A nanobody against a bacterial response regulator

The nanobody covers a patch of loops and helix ends, including the C-terminal tail, on a response regulator from Gammaproteobacteria. All structures and binding outcomes here come from computation rather than measurement.

Target sequence: MATLLLADDDAIVRYALALLLRSNGYHVLEAPSNDAALALVKENPDAIITDVNMPGMTALEILEELKKTNPDIGIIALSGGAMHQRPGLAESFAETGAANRVLQKPIRNEVLLQEVEAVLSGD

Starting nanobody: QVQLVESGGGSVQAGGSLRLSCAASGNILSFRRLGWFRQGPGKEREGVASINPEFGRTYYTDSVKGRFTISQDNAKNTIYLQMNSLKPEDTAMYFCAGATGRVGIKILPDKFDYWGRGTQVTVSS

In silico complex, binder last:
Amino acid sequence: MATLLLADDDAIVRYALALLLRSNGYHVLEAPSNDAALALVKENPDAIITDVNMPGMTALEILEELKKTNPDIGIIALSGGAMHQRPGLAESFAETGAANRVLQKPIRNEVLLQEVEAVLSGD
Amino acid sequence: QVQLVESGGGSVQAGGSLRLSCAASGNILSFRRLGWFRQGPGKEREGVASINPEFGRTYYTDSVKGRFTISQDNAKNTIYLQMNSLKPEDTAMYFCAGATGRVGIKILPDKFDYWGRGTQVTVSS
Repeated sequence: MATLLLADDDAIVRYALALLLRSNGYHVLEAPSNDAALALVKENPDAIITDVNMPGMTALEILEELKKTNPDIGIIALSGGAMHQRPGLAESFAETGAANRVLQKPIRNEVLLQEVEAVLSGD
Repeated sequence: QVQLVESGGGSVQAGGSLRLSCAASGNILSFRRLGWFRQGPGKEREGVASINPEFGRTYYTDSVKGRFTISQDNAKNTIYLQMNSLKPEDTAMYFCAGATGRVGIKILPDKFDYWGRGTQVTVSS
């Protein structure tokens, strides 16, 4: 059973995504902030799903810190709709290697499940 | 170019134990992941166990979890597979493999670029 770290400061979105992932057989650690997500990395999650627009440290700094503790962690970056005029903050993370996969909100359930399977397979 | 050489295979009765070794000709810390694969007659090669040599983080396929243990000795540039409670279904050619890129928890052979020749393990009922 894979363990996923879900980091999103939107409690409604985080609850809905956690329910989806748990109902599909994943163990989910929820983090409402980047600081909470960093604290949970020591629980050795197999992947992180993180909203790159959360307040605090920049998403790049958080993802680089996570890779220092687990270079094999699968990273899915979520980008909010506010970035739609400049698509690609999360895509920039994929291009630089800061994230393995990138998704724009709103996210279709089946797409999220497919992307989780991909990062767990080493994509 | 780093070479991987397996040893320790052989024949054993069901319920027995074997310990496989994989010696690298170079520093195992240069690999992001080292691991063990196996291939039974007429079957595809499948991942068994892997280890991140820098951090010691291990992964196992479900069918061996609790019975097999992967470990490392950095001074000897060697990884091991301790195989306990062996079953006839564990009969296979066992391969040591290395990857320099990310592998994931599903130990997939297409993620590994370095391969040993294999060592045969036969478990009789």

Numbering is sequential along each chain, with no antibody scheme. Replacements are always in the binder, and each mutant is built on, and compared with, the best design so far.

Should I expect R57→Y with R102→H to boost binding? In CDR2, R57 touches target N44 and N70, while R102 in CDR3 hydrogen-bonds to the backbone of target D72 and V119. No, expect a decline. The mutant has no reliable modelled pose. Both replacements give up a long, charged hydrogen-bond donor, but their effects cannot be separated.

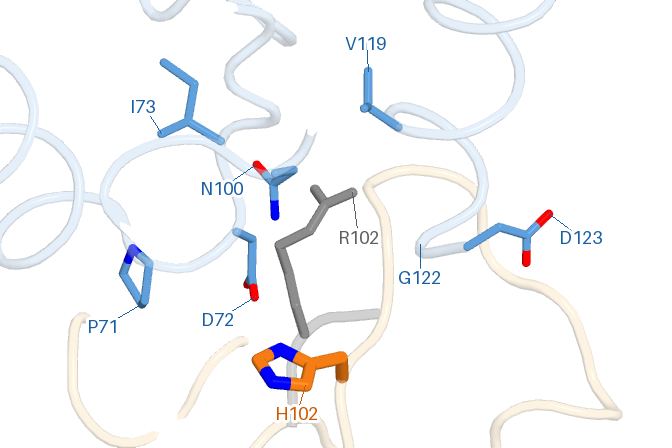
R102→H is shown near target D72, V119 and G122, with the old side chain gray, the new one orange and target residues blue. Here and below, any dashes link polar atoms that lie close in one sampled model; some don't hold up in repeat predictions, and the text doesn't count them.

If R102→E were the only difference, at an arginine that also lies against target D72 and G122, would predicted binding remain the same? No, it would decrease. No convincing complex emerges. Glutamate cannot donate arginine's hydrogen bonds, and its charge probably repels the acidic D72.

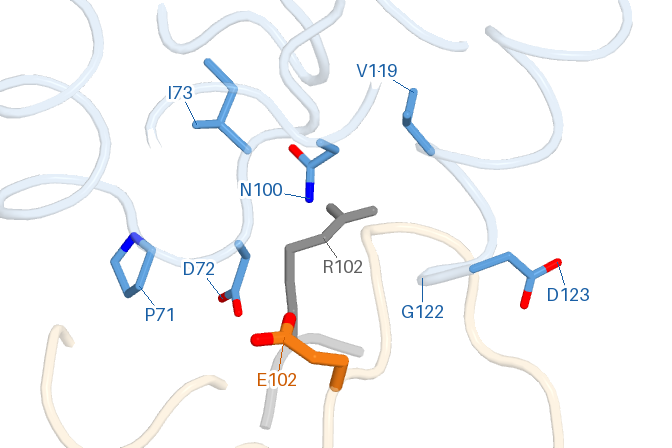
R102→E is shown near target D72, V119 and D123.

How does predicted affinity change with I105→V, where the CDR3 isoleucine rests against target A2, D46 and L120? It rises, and this becomes the best design so far. Valine loses A2 but keeps the other two contacts and a backbone hydrogen bond to L120. A smaller branched side chain may settle more easily here, though the contacts do not explain the gain.

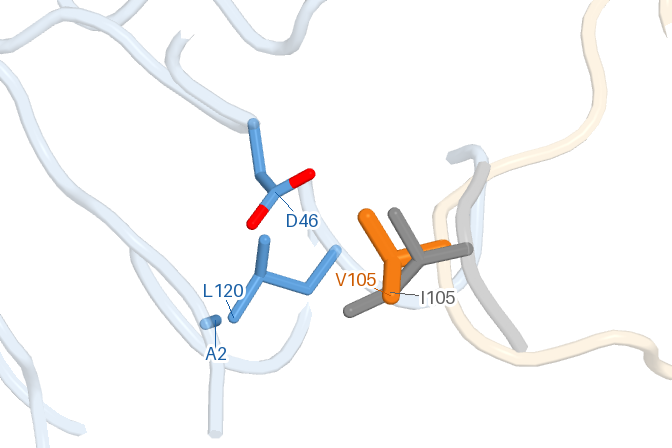
I105→V is shown with target A2, D46 and L120.

Does K106→R weaken predicted binding, given that this CDR3 lysine forms a salt bridge with target E117 and a backbone hydrogen bond with L120? No, it strengthens it, and the replacement is kept. Arginine preserves both links and also lies against target L120 and S121. Its broad, flat tip probably covers the helix end better while supplying the same charge.

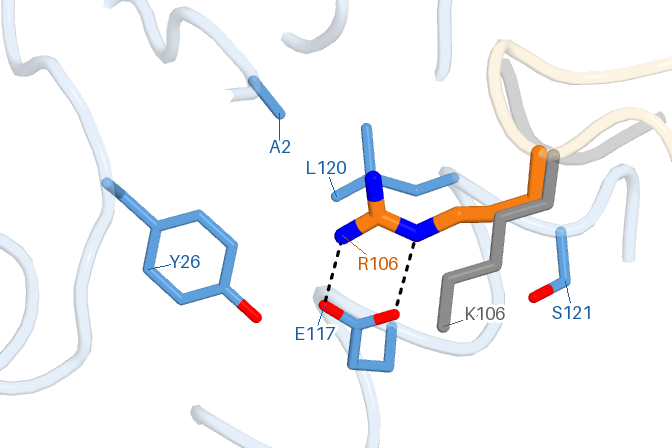
K106→R is shown with target E117, L120 and S121.

Should I expect a boost from F55→M, where the CDR2 ring leans on target K68 and P71? No, expect about the same binding, so phenylalanine stays. Methionine only grazes target K68, T69 and P71, and binder R57 stops packing against target N44. These contacts seem to contribute little.

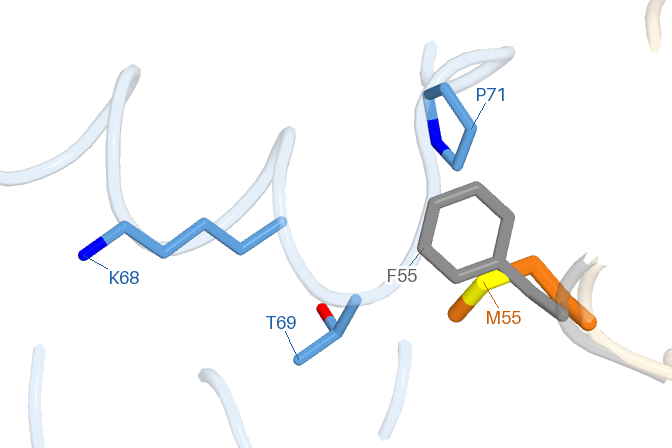
F55→M is shown with target K68, T69 and P71.

Would predicted binding remain the same with R32→V, V103→T and V105→I together? R32 in CDR1 forms a salt bridge with target D72 and hydrogen-bonds to the backbone of P71. In CDR3, V103 just brushes target D72 and G122, and V105 touches D46 and L120. No, it would increase, and all three are carried forward.

V32 now rests against target D72, T103 hydrogen-bonds to D72 through both backbone and side chain, and I105 regains target A2. Binder Y59 also gains a hydrogen bond to target D46, and binder R102 reaches target N100. Threonine's hydroxyl is a plausible contributor, but no single replacement can take the credit.

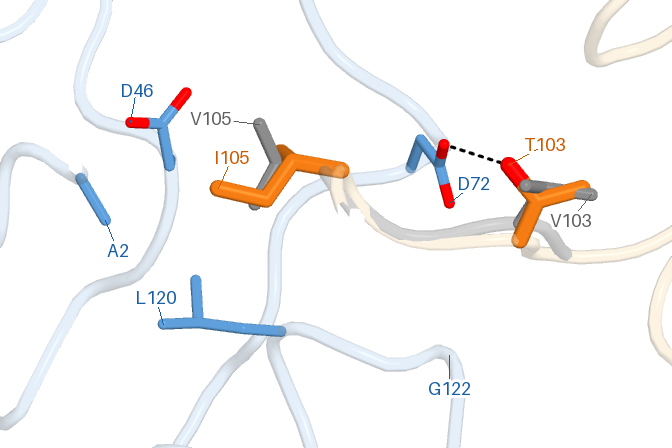
V105→I and V103→T are shown with target A2, D46, D72, L120 and G122.

What happens to predicted affinity with I105→L, at the isoleucine nestled against target A2, D46 and L120? It falls. Leucine touches the same residues, but binder V32 and T103 each lose an interaction with target D72, and binder Y59 stops packing on target D46. Moving the side chain's branch point may shift how the binder sits.

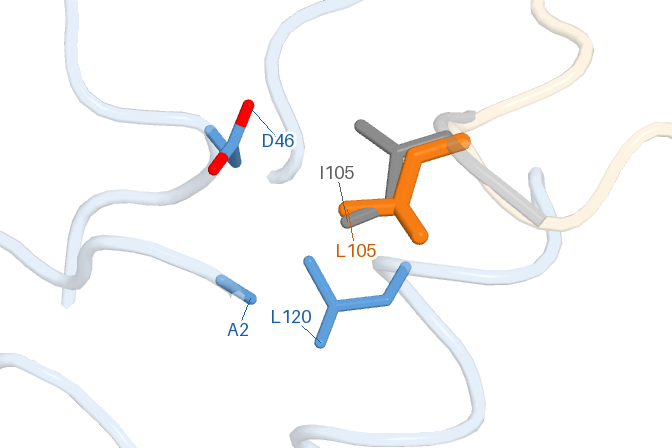
I105→L is shown with target A2, D46 and L120.

Does combining N52→Q, R102→S and R106→P weaken predicted binding? N52 in CDR2 skims target P71. R102 now hydrogen-bonds to the backbone of target D72, I73, V119 and D123, and R106 holds target E117 and L120. Yes, sharply, and no dependable pose remains. Two positive charges disappear and proline lacks a backbone NH to donate, so several causes are possible.

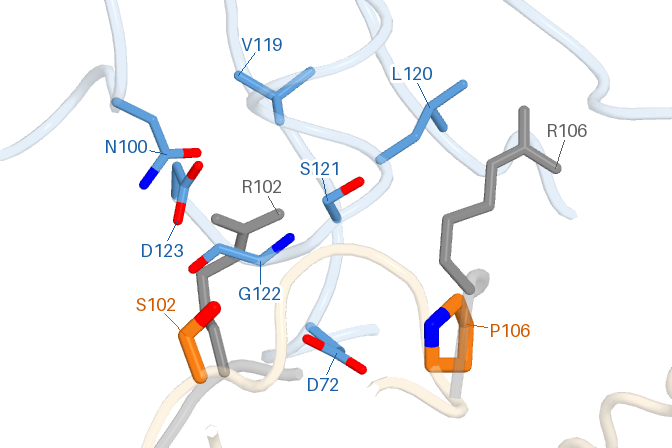
R102→S and R106→P are laid onto the earlier design's pose, near target D72, V119, L120 and D123.

Should I expect R57→K, R102→K and G104→L to boost binding? R57 hydrogen-bonds to target N44 and P45, R102 bridges the target's D72 loop and tail, and the backbone of CDR3's G104 bonds to D72. No, expect a steep decline. The mutant cannot be placed with confidence. Lysines keep the charge but offer fewer hydrogen bonds, and leucine may crowd the loop; any of these could be responsible.

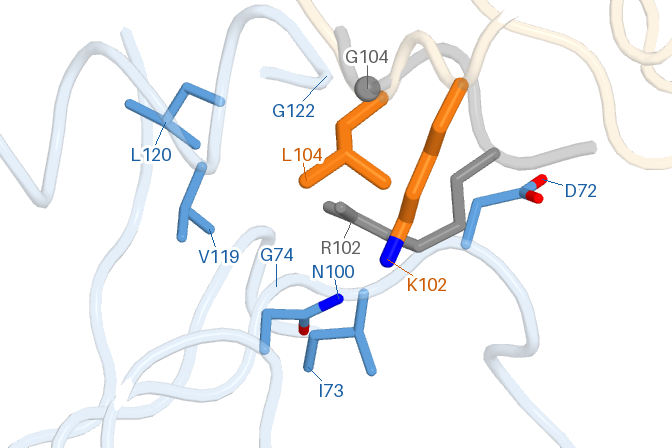
R102→K and G104→L are shown near target D72, I73, V119 and G122.

If F55→Y were the only difference, at a ring now touching target T69 and P71, would predicted binding remain the same? Yes, roughly, and phenylalanine is retained. Tyrosine hydrogen-bonds to the backbone of target T69 and N70 but no longer packs on P71. The new bonds may merely replace ones to water.

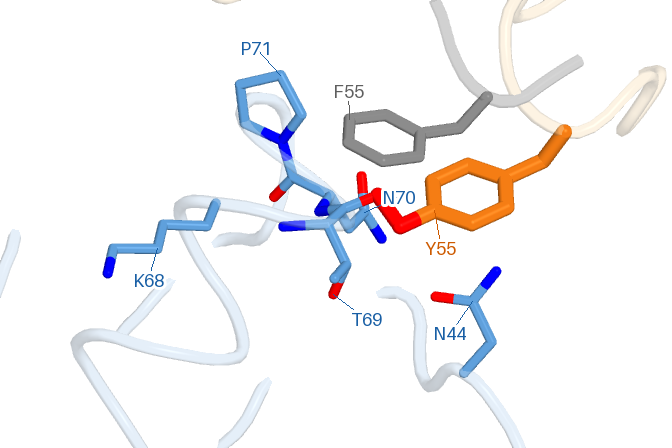
F55→Y is shown with target T69, N70 and P71.

How does predicted affinity respond to R102→S alone, at the arginine bonded to target D72, I73, V119 and D123? It falls steeply. Serine makes only glancing contact with target D72 and G122, and binder V32 and T103 lose their hold on D72. Arginine's reach and many donors appear to organize the neighboring contacts too.

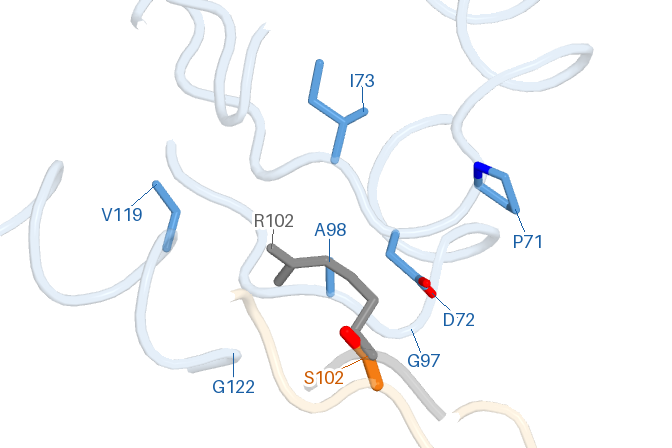
R102→S is shown with target D72, I73, V119 and G122.

Does E54→A with Y59→W weaken predicted binding? Both lie in CDR2, where E54 has no lasting target contact and Y59 hydrogen-bonds to and rests on target D46. No, it strengthens it, and both are kept. Neither new residue touches the target consistently, and binder L108 loses contact with target S121, so the contacts leave the gain unexplained. Removing a negative charge may help against this acidic surface, but that is not tested alone.

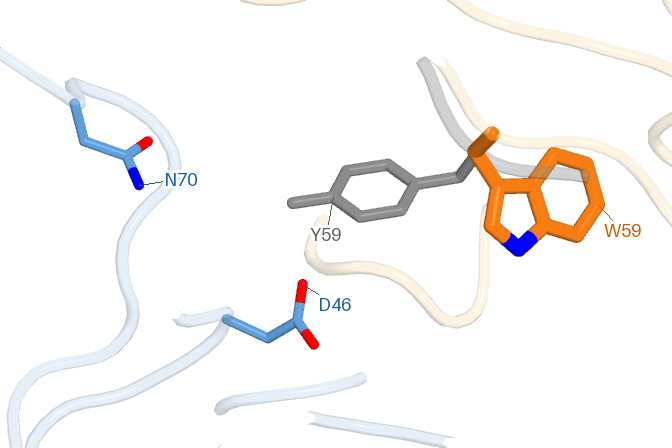
Y59→W is shown with target D46 and N70.

Should I expect a boost from V32→R, F55→N and I105→P? V32 touches target P71 and D72, F55 covers target T69 through P71, and I105 both packs against target L120 and bonds to its backbone. No, expect a large decline, with no trustworthy pose. Proline could disrupt that backbone pairing, though the other replacements may share the blame.

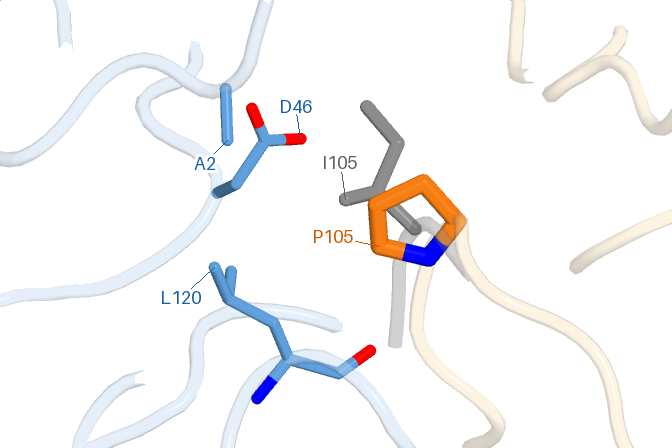
I105→P is shown with target A2, D46 and L120.

If I105→N were the only difference, at the residue packed against target A2, D46 and L120, would predicted binding remain the same? No, it would decrease greatly. The modelled complex becomes uncertain. Asparagine is similar in size but polar, which suggests that this spot needs a hydrophobic side chain.

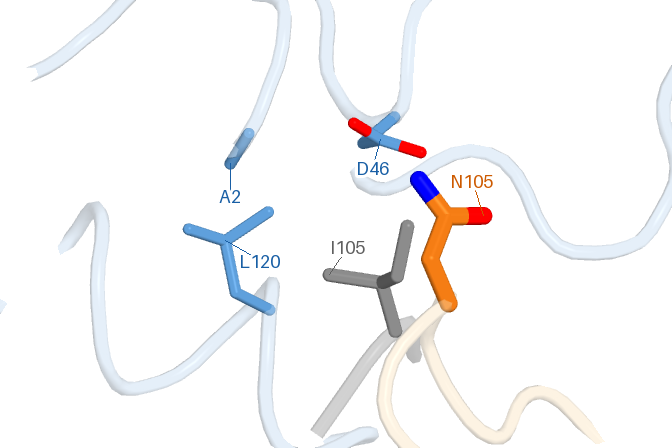
I105→N is laid onto the earlier design's pose, with target A2, D46 and L120.

What do F55→W, G104→N and R106→L together do to predicted affinity? F55 lies on target T69 through P71, G104 bonds to target D72, and R106 pairs with target E117. It drops a long way, and no credible pose is found. Lost charge pairing or added bulk could each account for this.

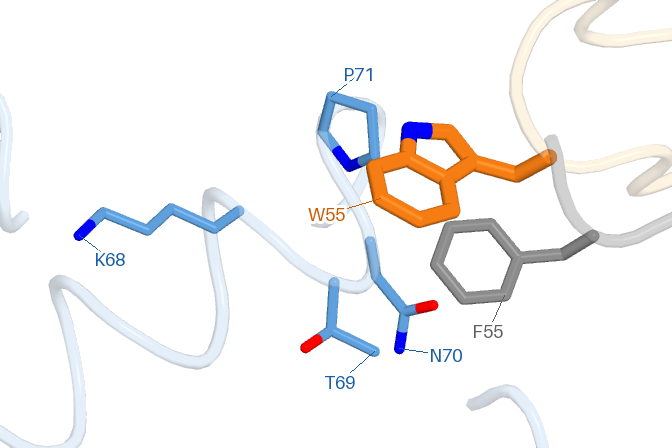
F55→W is shown with target K68, T69, N70 and P71.

Does F55→Y weaken predicted binding now that A54 and W59 are present and the ring touches target T69, N70 and P71? No, binding looks essentially unaffected, and phenylalanine stays. This time tyrosine hydrogen-bonds to the backbone of target K68 and packs on K68, T69 and P71. Its shifting partners suggest a permissive edge of the interface.

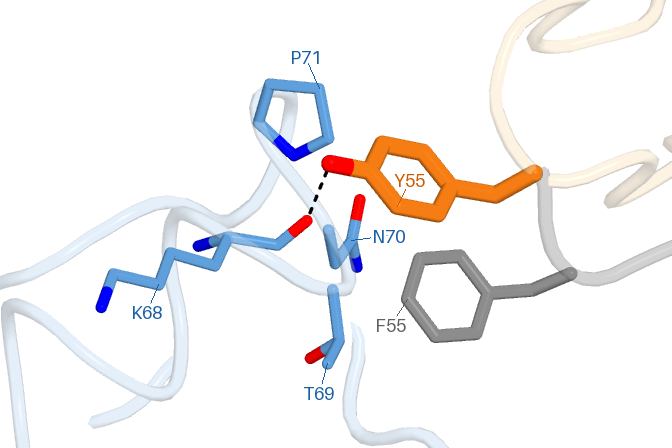
F55→Y is shown with target K68, T69, N70 and P71.

Should I expect G104→A to boost binding, where the glycine backbone hydrogen-bonds to target D72? No, expect a severe decline. One added methyl group leaves the mutant without a well-defined pose. The loop probably has no room for a side chain here, or needs a backbone shape that glycine adopts most easily.

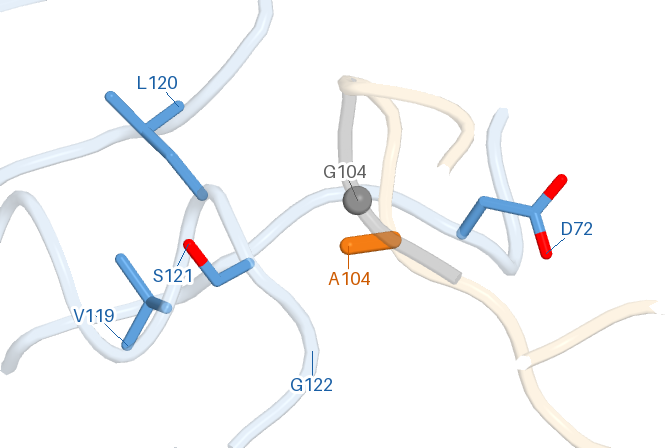
G104→A is shown with target D72, V119, L120 and G122.

The best design overall carries R32→V, E54→A, Y59→W, V103→T and K106→R, with position 105 back at isoleucine. Its interface is modelled with confidence, and it is predicted to bind far better than the starting nanobody.

Final sequence: QVQLVESGGGSVQAGGSLRLSCAASGNILSFVRLGWFRQGPGKEREGVASINPAFGRTWYTDSVKGRFTISQDNAKNTIYLQMNSLKPEDTAMYFCAGATGRTGIRILPDKFDYWGRGTQVTVSS

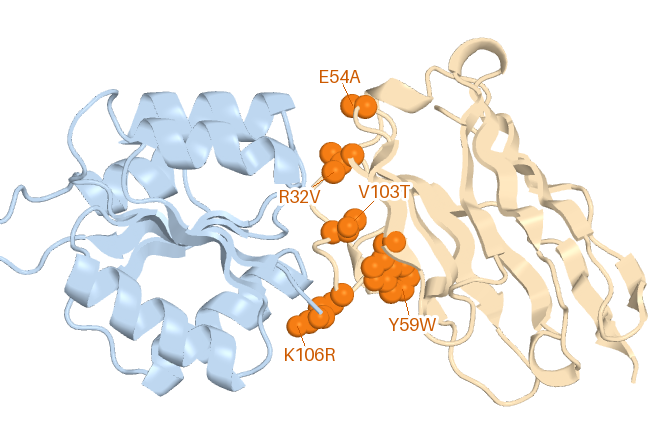
The final complex is shown with the target pale blue, the binder pale orange and the side chains that differ from the start as orange spheres.

What does this target want from a binder? The predictions favor a CDR3 that spans the target's D72 loop and C-terminal end. That means arginine at binder 102 to bond with exposed backbone, glycine at 104, and a hydrophobic, beta-branched isoleucine or valine at 105 against target L120. Arginine at 106 does better than lysine beside target E117. Threonine at 103 adds bonds to target D72, although its benefit is seen only alongside other replacements.

Around this core, binder R33, R57 and K111 pair with target D72, D46 and D123 in the final model, while position 55 accepts phenylalanine, tyrosine or methionine about equally. The predictions argue against shortening R102 or reversing its charge, adding a side chain at 104, and placing leucine or a polar residue such as asparagine at 105.